Client: Which surface of the target does this binder cover?

Consultant: A largely helical, strongly acidic face of a DUF7344 domain-containing protein from Halalkalicoccus, along with neighbouring strand and loop residues. The binder is an antibody Fv.

Client: Here is the target sequence: MTNTIKDTELDNVLRVLTSHYRRWILHLLIEQKATTIDELVIELCTLGEGVDEDITEGGISTRLHHVDLPKLVDIGVINYDSEREKIVLIEYHEELQDLLATTKKWEDPVVQSQLP

And the starting design: VH: QVQLQQSDAELVKPGASVKISCKASGYTFTPNTFHWAKQKPEQGLEWIGYILMRFGKSKYNEKFKGKATLTADKSSSTAYMQLNSLTSEDSAVYFCKREAEDHWGQGTTLTVSS VL: DIQMTQSPASLSVSVGETVTITCRASENINNKLAWYQQKQGKSPQLLVYAASRLADGVPSRFSGSGSGTQYSLKINSLQSEDFGSYYCQHKLSSPRTFGGGTRLEIK

This is the structural model for those sequences.
């Protein structure tokens, strides 16, 4: 067994947090622990209506499949069962929770009021 | 074991309103998105809309705007659909379905009769 | 709105035969398609999601296929319990339109 220590774990977390979609996904998962991709599509589309005028459910679905879920899997915070399209929060870092709480204060006021 | 229990069949007069309930229990995921569908006798299924219980927000098929109003009570995990200004065209079986776990209620038969 | 054209509307077949039901979407739905079975007097039940993935507990004689605008449900070696109505539904966006249905009857 080889232990590899990440040199820049904070940088990887911060990189993930540069997208409001990934921050919103994490807020939702920290509360619920697990969800489905179809449920996330509906939730994200609803959260984004006041922020992104071009948002569509199809666009969110494409982004989740190709960008956001892979990035969250790559840093080890979620597991995605692609066969059943289920998403599970694997690890809940206290540092991640603190960063999410801090950045929540800067989210769009409408979005902020709807996030858990 | 997941259950979606809908309210009992209704027999109502034209012009009335009715409110159908759909209560979730036994779930793996906390109930959030509930869809509603209509099925007239000898006809297919029509999607009415959904309500996001967490946000209290609804989205409707344009055909049903003004006819259907979707609401929810988070504390009881219950979704509601109110149908207004009923006519014989509203006589149908109405189903609720959760987005997560893709489970359907048993259906509620609405009969609008003069 | 995305229209779903399902065919055939009805079909009479014998046990043991192979059946194919089709759905055509008016625009690309990106494999966001479900198939449901509905027995008389019952709620619909999921058979296939994401165009080709079988729901848990569905017999392997059912299969879904297709992409883009054209999708199919195939039932091999039809069993007596397979008779009923079948519906497709897209789940790409709102409204989540159903196909018109296919009534599968015993010959």
């Amino acid at each position: 067994m080889t232990n590899t220590i990440k040199d820049t774990e904070l940088d990887n977390v911060l990189r993930v947090l540069t997208s409001h979609y990934r921050r919103w996904i994490l807020h939702l998962l920290i509360e619920q622990k697990a969800t489905t991709i179809d449920e996330l599509v509906i939730e994200l589309c609803t959260l984004g209506e006041g922020v992104d005028e071009d948002i569509t459910e199809g666009g969110i679905s494409t982004r989740l499949h190709h960008v956001d879920l892979p990035k969250l899997v790559d840093i080890g915070v979620i597991n995605y069962d692609s066969e059943r399209e289920k998403i599970v929060l694997i690890e809940y870092h206290e540092e991640l929770q603190d960063l999410l709480a801090t950045t929540k204060k800067w989210e769009d006021p409408v979005v902020q009021s709807q996030l858990p | 074991q997941v259950q979606l229990q809908q309210s009992d069949a209704e027999l109502v007069k034209p012009g009335a309103s009715v409110k159908i309930s759909c209560k979730a229990s036994g779930y793996t995921f906390t109930p959030n998105t509930f869809h509603w569908a209509k099925q007239k006798p000898e006809q297919g299924l029509e999607w009415i809309g959904y309500i996001l219980m967490r946000f209290g927000k609804s989205k409707y098929n344009e055909k049903f705007k003004g006819k259907a109003t979707l609401t929810a009570d988070k504390s009881s995990s219950t979704a509601y659909m109110q149908l207004n200004s009923l006519t014989s065209e509203d006589s149908a079986v109405y189903f609720c379905k959760r987005e997560a776990e893709d489970h359907w209620g048993q259906g509620t038969t609405l009969t609008v009769s003069s | 709105d995305i229209q779903m054209t399902q065919s055939p509307a009805s079909l009479s077949v014998s046990v043991g035969e192979t059946v194919t039901i089709t759905c055509r979407a008016s625009e690309n739905i990106n494999n966001k398609l479900a198939w449901y079975q509905q027995k008389q007097g019952k709620s619909p039940q999921l058979l296939v999601y994401a165009a080709s993935r079988l729901a848990d507990g569905v017999p392997s004689r059912f299969s879904g296929s297709g992409s883009g605008t054209q999708y199919s449900l195939k039932i091999n070696s039809l069993q007596s319990e397979d008779f009923g109505s079948y519906y497709c539904q897209h789940k790409l966006s709102s409204p989540r339109t159903f196909g018109g249905g296919t009534r599968l009857e015993i010959k």

Consultant: Numbering is sequential along each chain, not by an antibody scheme, and "heavy" or "light" marks a binder residue. All structures and binding outcomes here are computed predictions, and none comes from an assay. Each mutant is compared with the reference, the best design so far.

Client: What does heavy p.Leu52Asn do in CDR-H2?

Consultant: It is superior by the score and becomes the reference. Leucine rests against target Ile42, Glu43 and Thr46; asparagine stays against Glu43 and hydrogen bonds to both it and Glu39. Heavy Asn32 trades target Glu39 for Gln32, and light Arg96 loses its salt bridge to target Glu57. An amide donor probably suits the paired carboxylates better than a hydrocarbon does.

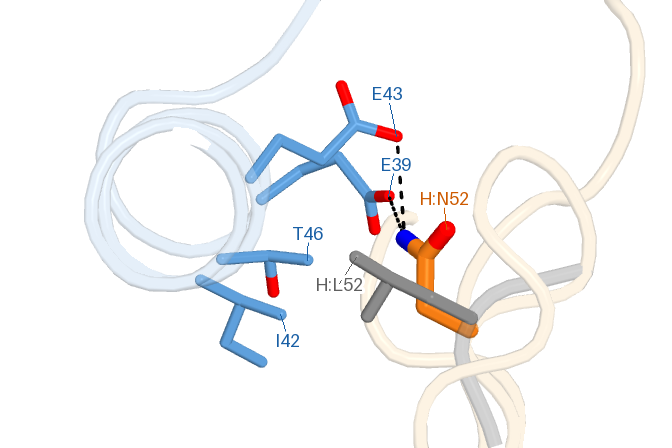
Heavy p.Leu52Asn, with the old side chain gray, the new one orange, and target Glu39, Ile42, Glu43 and Thr46 blue. In every panel, a dashed line is a polar contact in that particular model; only those that persist from model to model count as bonds in the text.

Client: With that carried forward, what about heavy p.Thr33Ser in CDR-H1?

Consultant: It scores about level, so threonine stays. Serine keeps the hydrogen bond to target Glu39 and adds one through the backbone, but loses contact with Ile42. The methyl group appears dispensable.

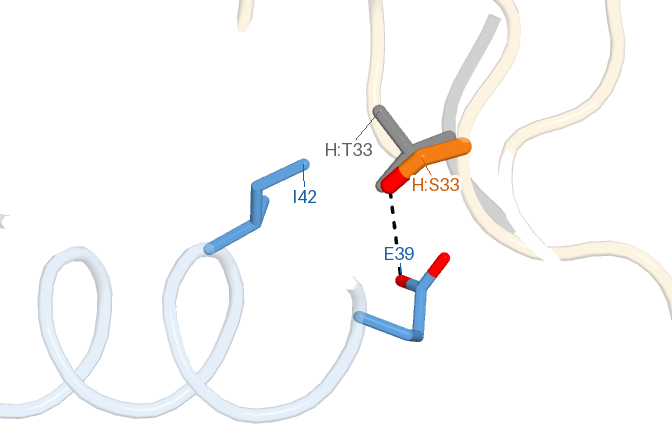
Heavy p.Thr33Ser beside target Glu39 and Ile42.

Client: And heavy p.Phe55Thr in CDR-H2?

Consultant: This mutant is inferior by the score. The ring lies across target Glu43, Thr46, Leu47 and Gln114, whereas threonine only grazes Gln114. Heavy Asn32 and Asn52 each lose a hydrogen bond too. Threonine is probably too small to cover the patch.

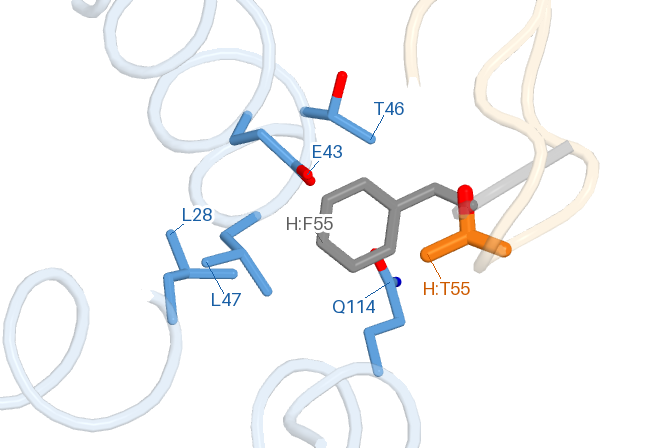
Heavy p.Phe55Thr with target Glu43, Thr46, Leu47 and Gln114.

Client: Next door, heavy p.Arg54Pro?

Consultant: By the score, it is far inferior. Arginine forms salt bridges with target Glu31 and Glu43, hydrogen bonds to Gln32 and leans on Leu28. With proline, the prediction finds no reliable placement for the binder. Losing the charge and constraining the loop backbone could both contribute.

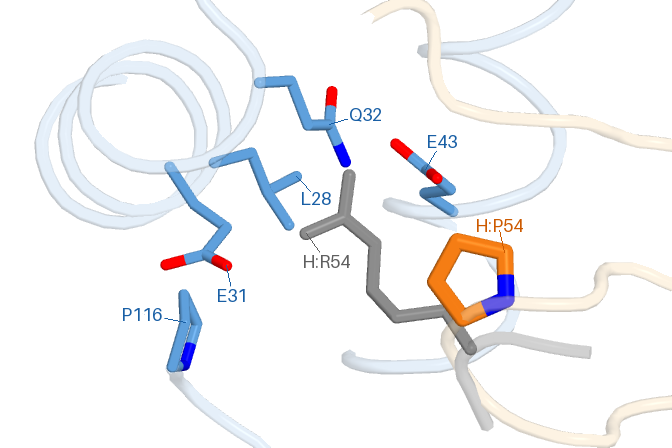
Heavy p.Arg54Pro among target Leu28, Glu31, Gln32 and Glu43.

Client: How does heavy p.Tyr50Trp fare in the same loop?

Consultant: It roughly ties with the reference and is not kept. Either ring sits against target Ile42, so the extra bulk seems to add little, although heavy Asn32 regains a hydrogen bond to target Glu39.

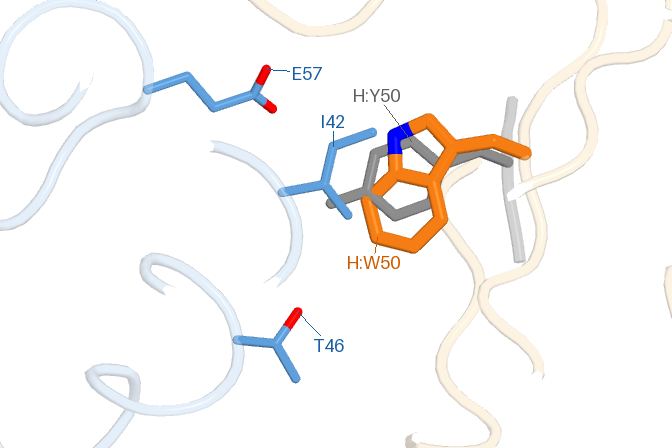
Heavy p.Tyr50Trp near target Ile42, Thr46 and Glu57.

Client: What about light p.Tyr49Asp, in the framework?

Consultant: The score is essentially unchanged, and tyrosine stays. Its hydrogen bond to the backbone of target Glu83 disappears, and aspartate sits near the like charge of target Asp38. Added contacts from light Arg53 to target Glu83 and Arg84 may compensate.

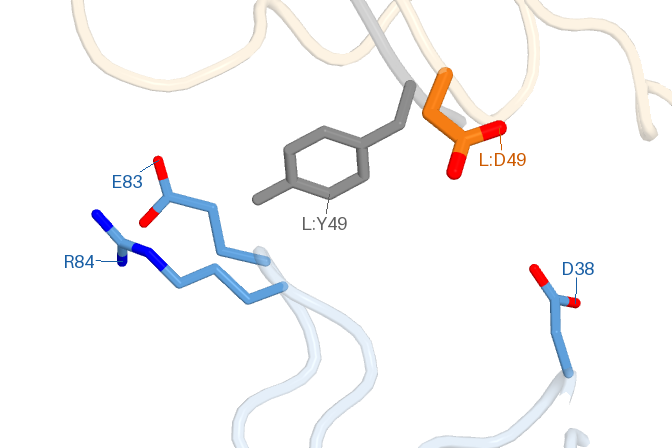
Light p.Tyr49Asp with target Asp38, Glu83 and Arg84.

Client: Suppose heavy p.Arg54Ile comes with light p.Arg96Gly in CDR-L3?

Consultant: The pair is far inferior by the score, and no dependable complex emerges. Isoleucine cannot reproduce the salt bridges of heavy Arg54, while light Arg96 only brushes target Ile42 and Glu57 in the reference. That points toward the heavy change, but this mutant cannot separate them.

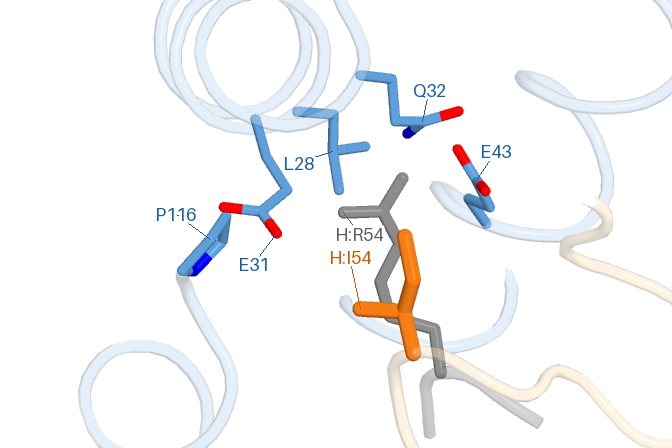
Heavy p.Arg54Ile among target Leu28, Glu31, Gln32 and Glu43.

Client: And heavy p.Lys57Pro in CDR-H2 with light p.Leu92Glu in CDR-L3?

Consultant: Together they are inferior by a wide margin. Proline gives up lysine's contact with target Thr46 and salt bridge to Glu49. Glutamate, like leucine, hardly reaches target Glu57 and Gly58, and light Lys32 loses its bridge to target Asp38. Both changes make the binder more negative against an acidic face, a plausible cost, though their shares are unknown.

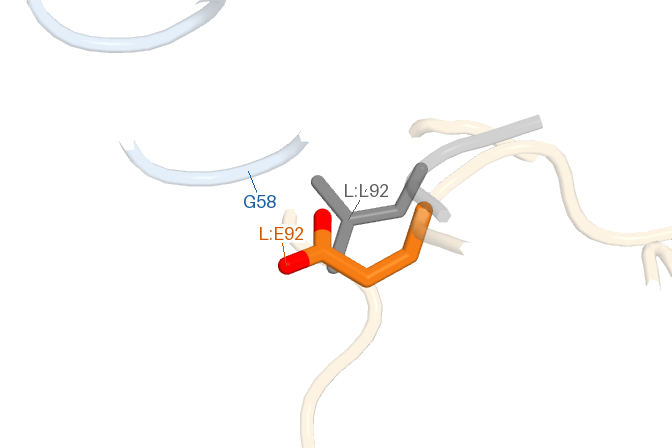
Light p.Leu92Glu beside target Gly58.

Client: What happens with heavy p.Phe55Tyr?

Consultant: It comes out inferior by the score. Tyrosine covers the same target residues as phenylalanine, Glu43, Thr46, Leu47 and Gln114, so the ring's contacts do not explain it. Heavy Asn52 loses its hydrogen bond to target Glu39, as in the threonine mutant, which hints that phenylalanine helps position the loop.

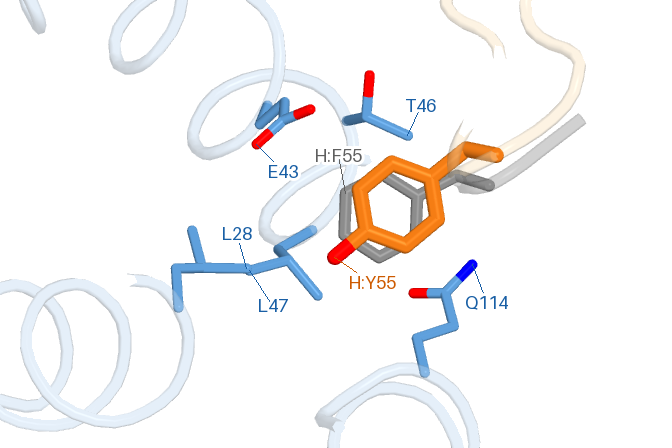
Heavy p.Phe55Tyr with target Glu43, Thr46, Leu47 and Gln114.

Client: How about heavy p.Arg54Ile with light p.Ser94Lys in CDR-L3?

Consultant: That combination is far inferior by the score. It removes arginine's bridges to target Glu31 and Glu43 and the serine that hydrogen bonds to target Glu57, and the binder's position becomes uncertain. Every mutant lacking heavy Arg54 behaves this way, suggesting an anchor; the lysine's own effect is unresolved.

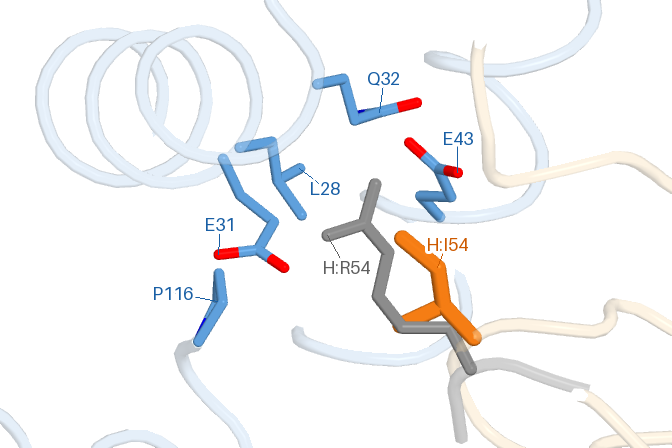
Heavy p.Arg54Ile near target Leu28, Glu31, Gln32 and Glu43.

Client: And light p.Tyr49Thr together with light p.Arg96Ala?

Consultant: The score puts this mutant as inferior. Neither new residue holds a stable contact, so tyrosine's bond to the target Glu83 backbone goes, as does arginine's faint contact with Ile42 and Glu57. New hydrogen bonds to target Glu57 from heavy Tyr50 and light Ser94 apparently do not compensate. Either change could be responsible.

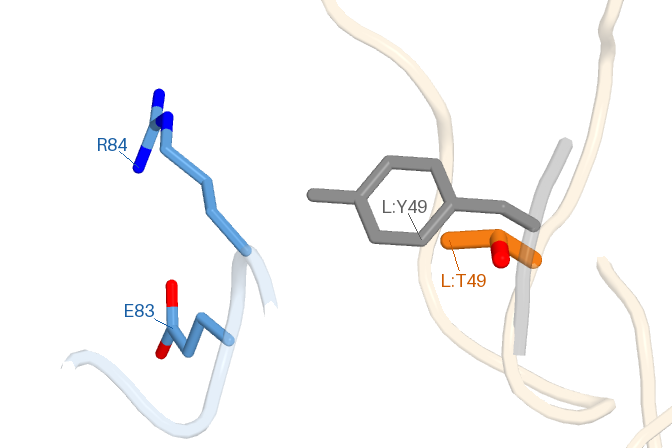
Light p.Tyr49Thr beside target Glu83 and Arg84.

Client: In CDR-H1, what of heavy p.Phe29Leu plus heavy p.Thr33Arg?

Consultant: They are far inferior by the score, with no trustworthy docking. In the reference, phenylalanine just skims target Ala34, while threonine bonds to Glu39 and sits against Ile42. Arginine may be too long for that spot despite its complementary charge, but its effect is not isolated.

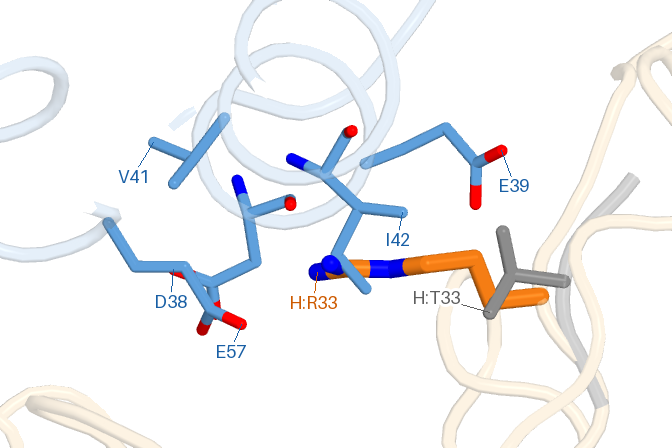
Heavy p.Thr33Arg, laid onto the earlier design's pose, with target Asp38, Glu39, Val41, Ile42 and Glu57.

Client: Staying in that loop, heavy p.Asn32Gln?

Consultant: It is on a par with the reference and is left out. Asparagine hydrogen bonds to target Gln32 and Glu43. The longer amide keeps the first bond, drops the second and settles against target Gln32 and Glu39, seemingly an even exchange.

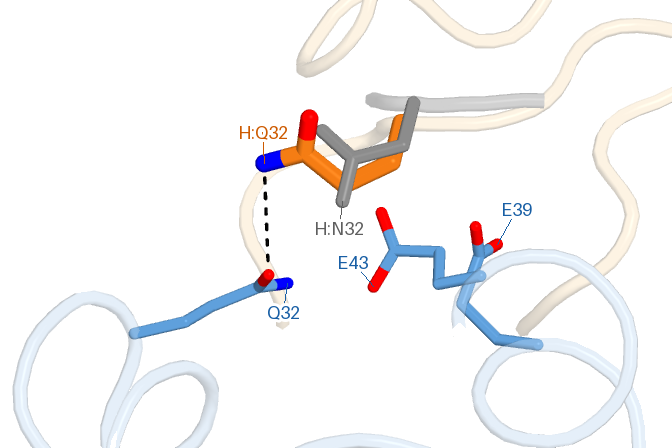
Heavy p.Asn32Gln with target Gln32, Glu39 and Glu43.

Client: What does light p.Arg96Leu do alone?

Consultant: It is inferior by the score. Arginine's marginal contact with target Ile42 and Glu57 gives way to no lasting contact, and heavy Asn52 loses its bond to target Glu39, though polar contacts form elsewhere. All mutants replacing this arginine are inferior, so its charge near target Glu57 may matter more than its sparse contacts suggest.

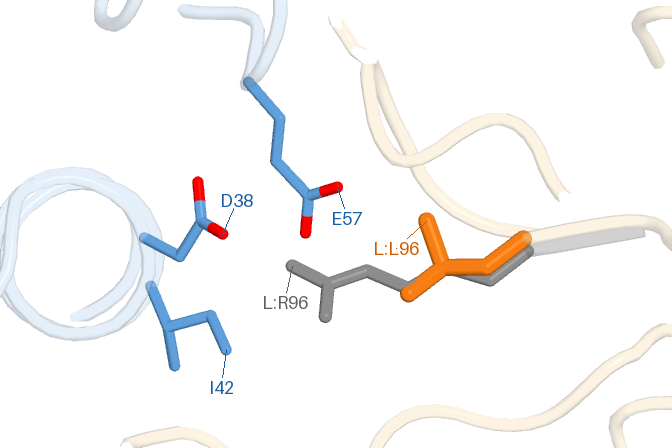
Light p.Arg96Leu near target Asp38, Ile42 and Glu57.

Client: And heavy p.Ala100Glu in CDR-H3?

Consultant: The score hardly moves, and the reference stands. Alanine scarcely meets target Thr36, whereas glutamate rests on it, and light Arg53 gains a salt bridge to target Glu83. Extra negative charge may offset those gains.

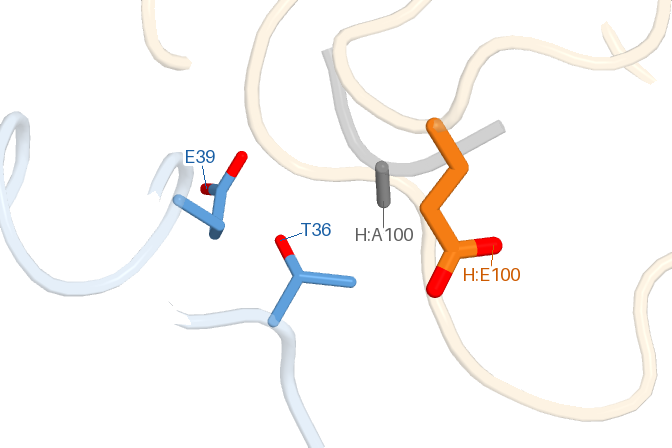
Heavy p.Ala100Glu beside target Thr36 and Glu39.

Client: What about heavy p.Thr30Ile in CDR-H1?

Consultant: It is comparable by the score and is not adopted. Both side chains only graze target Gln32, although heavy Phe29 picks up contact with target Thr35. This looks like a tolerant rim position.

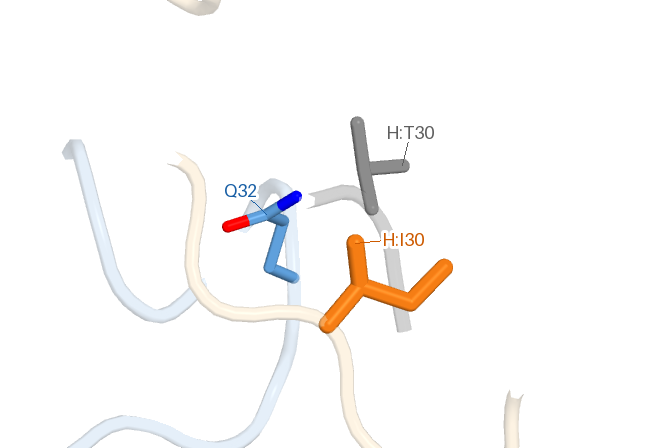
Heavy p.Thr30Ile beside target Gln32.

Client: How do heavy p.Ala100Asp and light p.Leu92Trp fare together?

Consultant: This mutant is superior by the score, and both changes enter the reference. Aspartate rests on target Thr36, which alanine hardly reaches. Tryptophan replaces leucine's glancing contact by lying against target Gly58, with a hydrogen bond between their backbones, and light Arg96 recovers its bridge to target Glu57. Glycine leaves backbone exposed, which plausibly suits a flat ring, but neither change is tested alone, so the credit belongs to the pair.

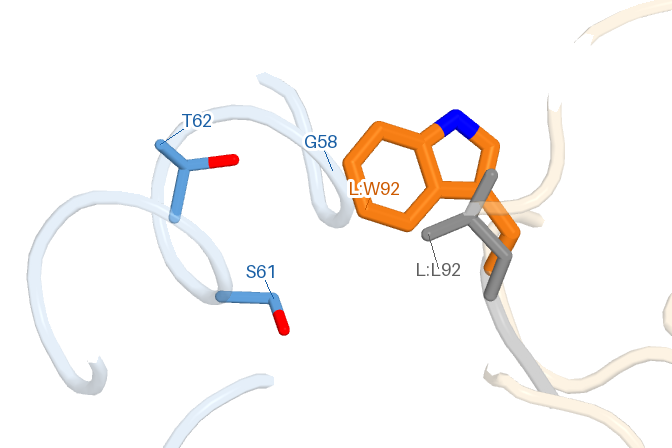
Light p.Leu92Trp with target Gly58, Ser61 and Thr62.

Client: On that reference, what does light p.Arg53His do in CDR-L2?

Consultant: It scores about the same, so arginine stays. Arginine hydrogen bonds to the backbones of target Ser82 and Glu83, while histidine merely brushes Glu83. Those bonds appear to contribute little.

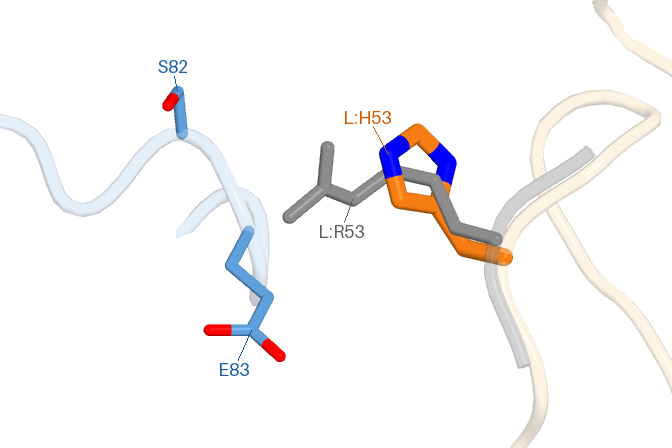
Light p.Arg53His beside target Ser82 and Glu83.

Client: Which design is best overall?

Consultant: The one carrying heavy p.Leu52Asn, heavy p.Ala100Asp and light p.Leu92Trp. It is far superior to the start by the score, and its interface is predicted with confidence.

Its sequence is: VH: QVQLQQSDAELVKPGASVKISCKASGYTFTPNTFHWAKQKPEQGLEWIGYINMRFGKSKYNEKFKGKATLTADKSSSTAYMQLNSLTSEDSAVYFCKREDEDHWGQGTTLTVSS VL: DIQMTQSPASLSVSVGETVTITCRASENINNKLAWYQQKQGKSPQLLVYAASRLADGVPSRFSGSGSGTQYSLKINSLQSEDFGSYYCQHKWSSPRTFGGGTRLEIK

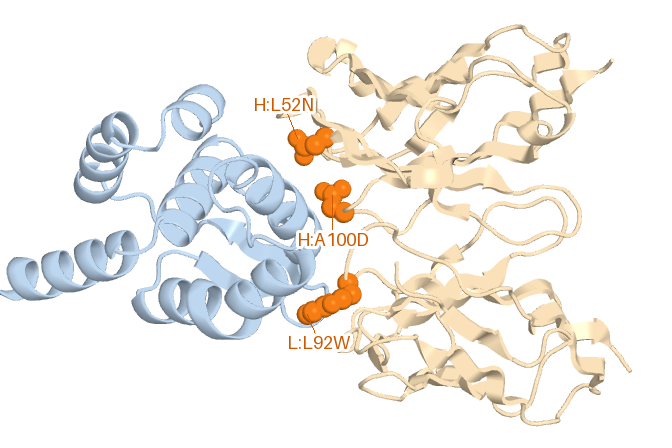
The whole final complex, with the target pale blue, the binder pale orange and side chains that differ from the start as orange spheres.

Client: So what does this target want from a binder?

Consultant: The predictions favor positive charges and hydrogen bond donors fitted to its carboxylates. CDR-H2 appears central: heavy Arg54 bridges target Glu31 and Glu43, heavy Asn52 offers an amide to Glu43, and heavy Phe55 lays a plain aromatic ring over target Thr46 and Leu47. A small hydroxyl side chain at heavy 33 suits target Glu39, and arginine at light 96 suits target Glu57. Tryptophan at light 92 and aspartate at heavy 100 are favored as a pair. Light Lys32 and Lys91 bridge target Asp38, though neither is varied.

Heavy 30, 32 and 50 and light 49 and 53 each tolerate the single change tried. The predictions disfavor replacing heavy Arg54 or light Arg96, and shrinking or hydroxylating heavy Phe55. On the weaker evidence of paired changes, they also argue against arginine at heavy 33, proline at heavy 57 and glutamate at light 92.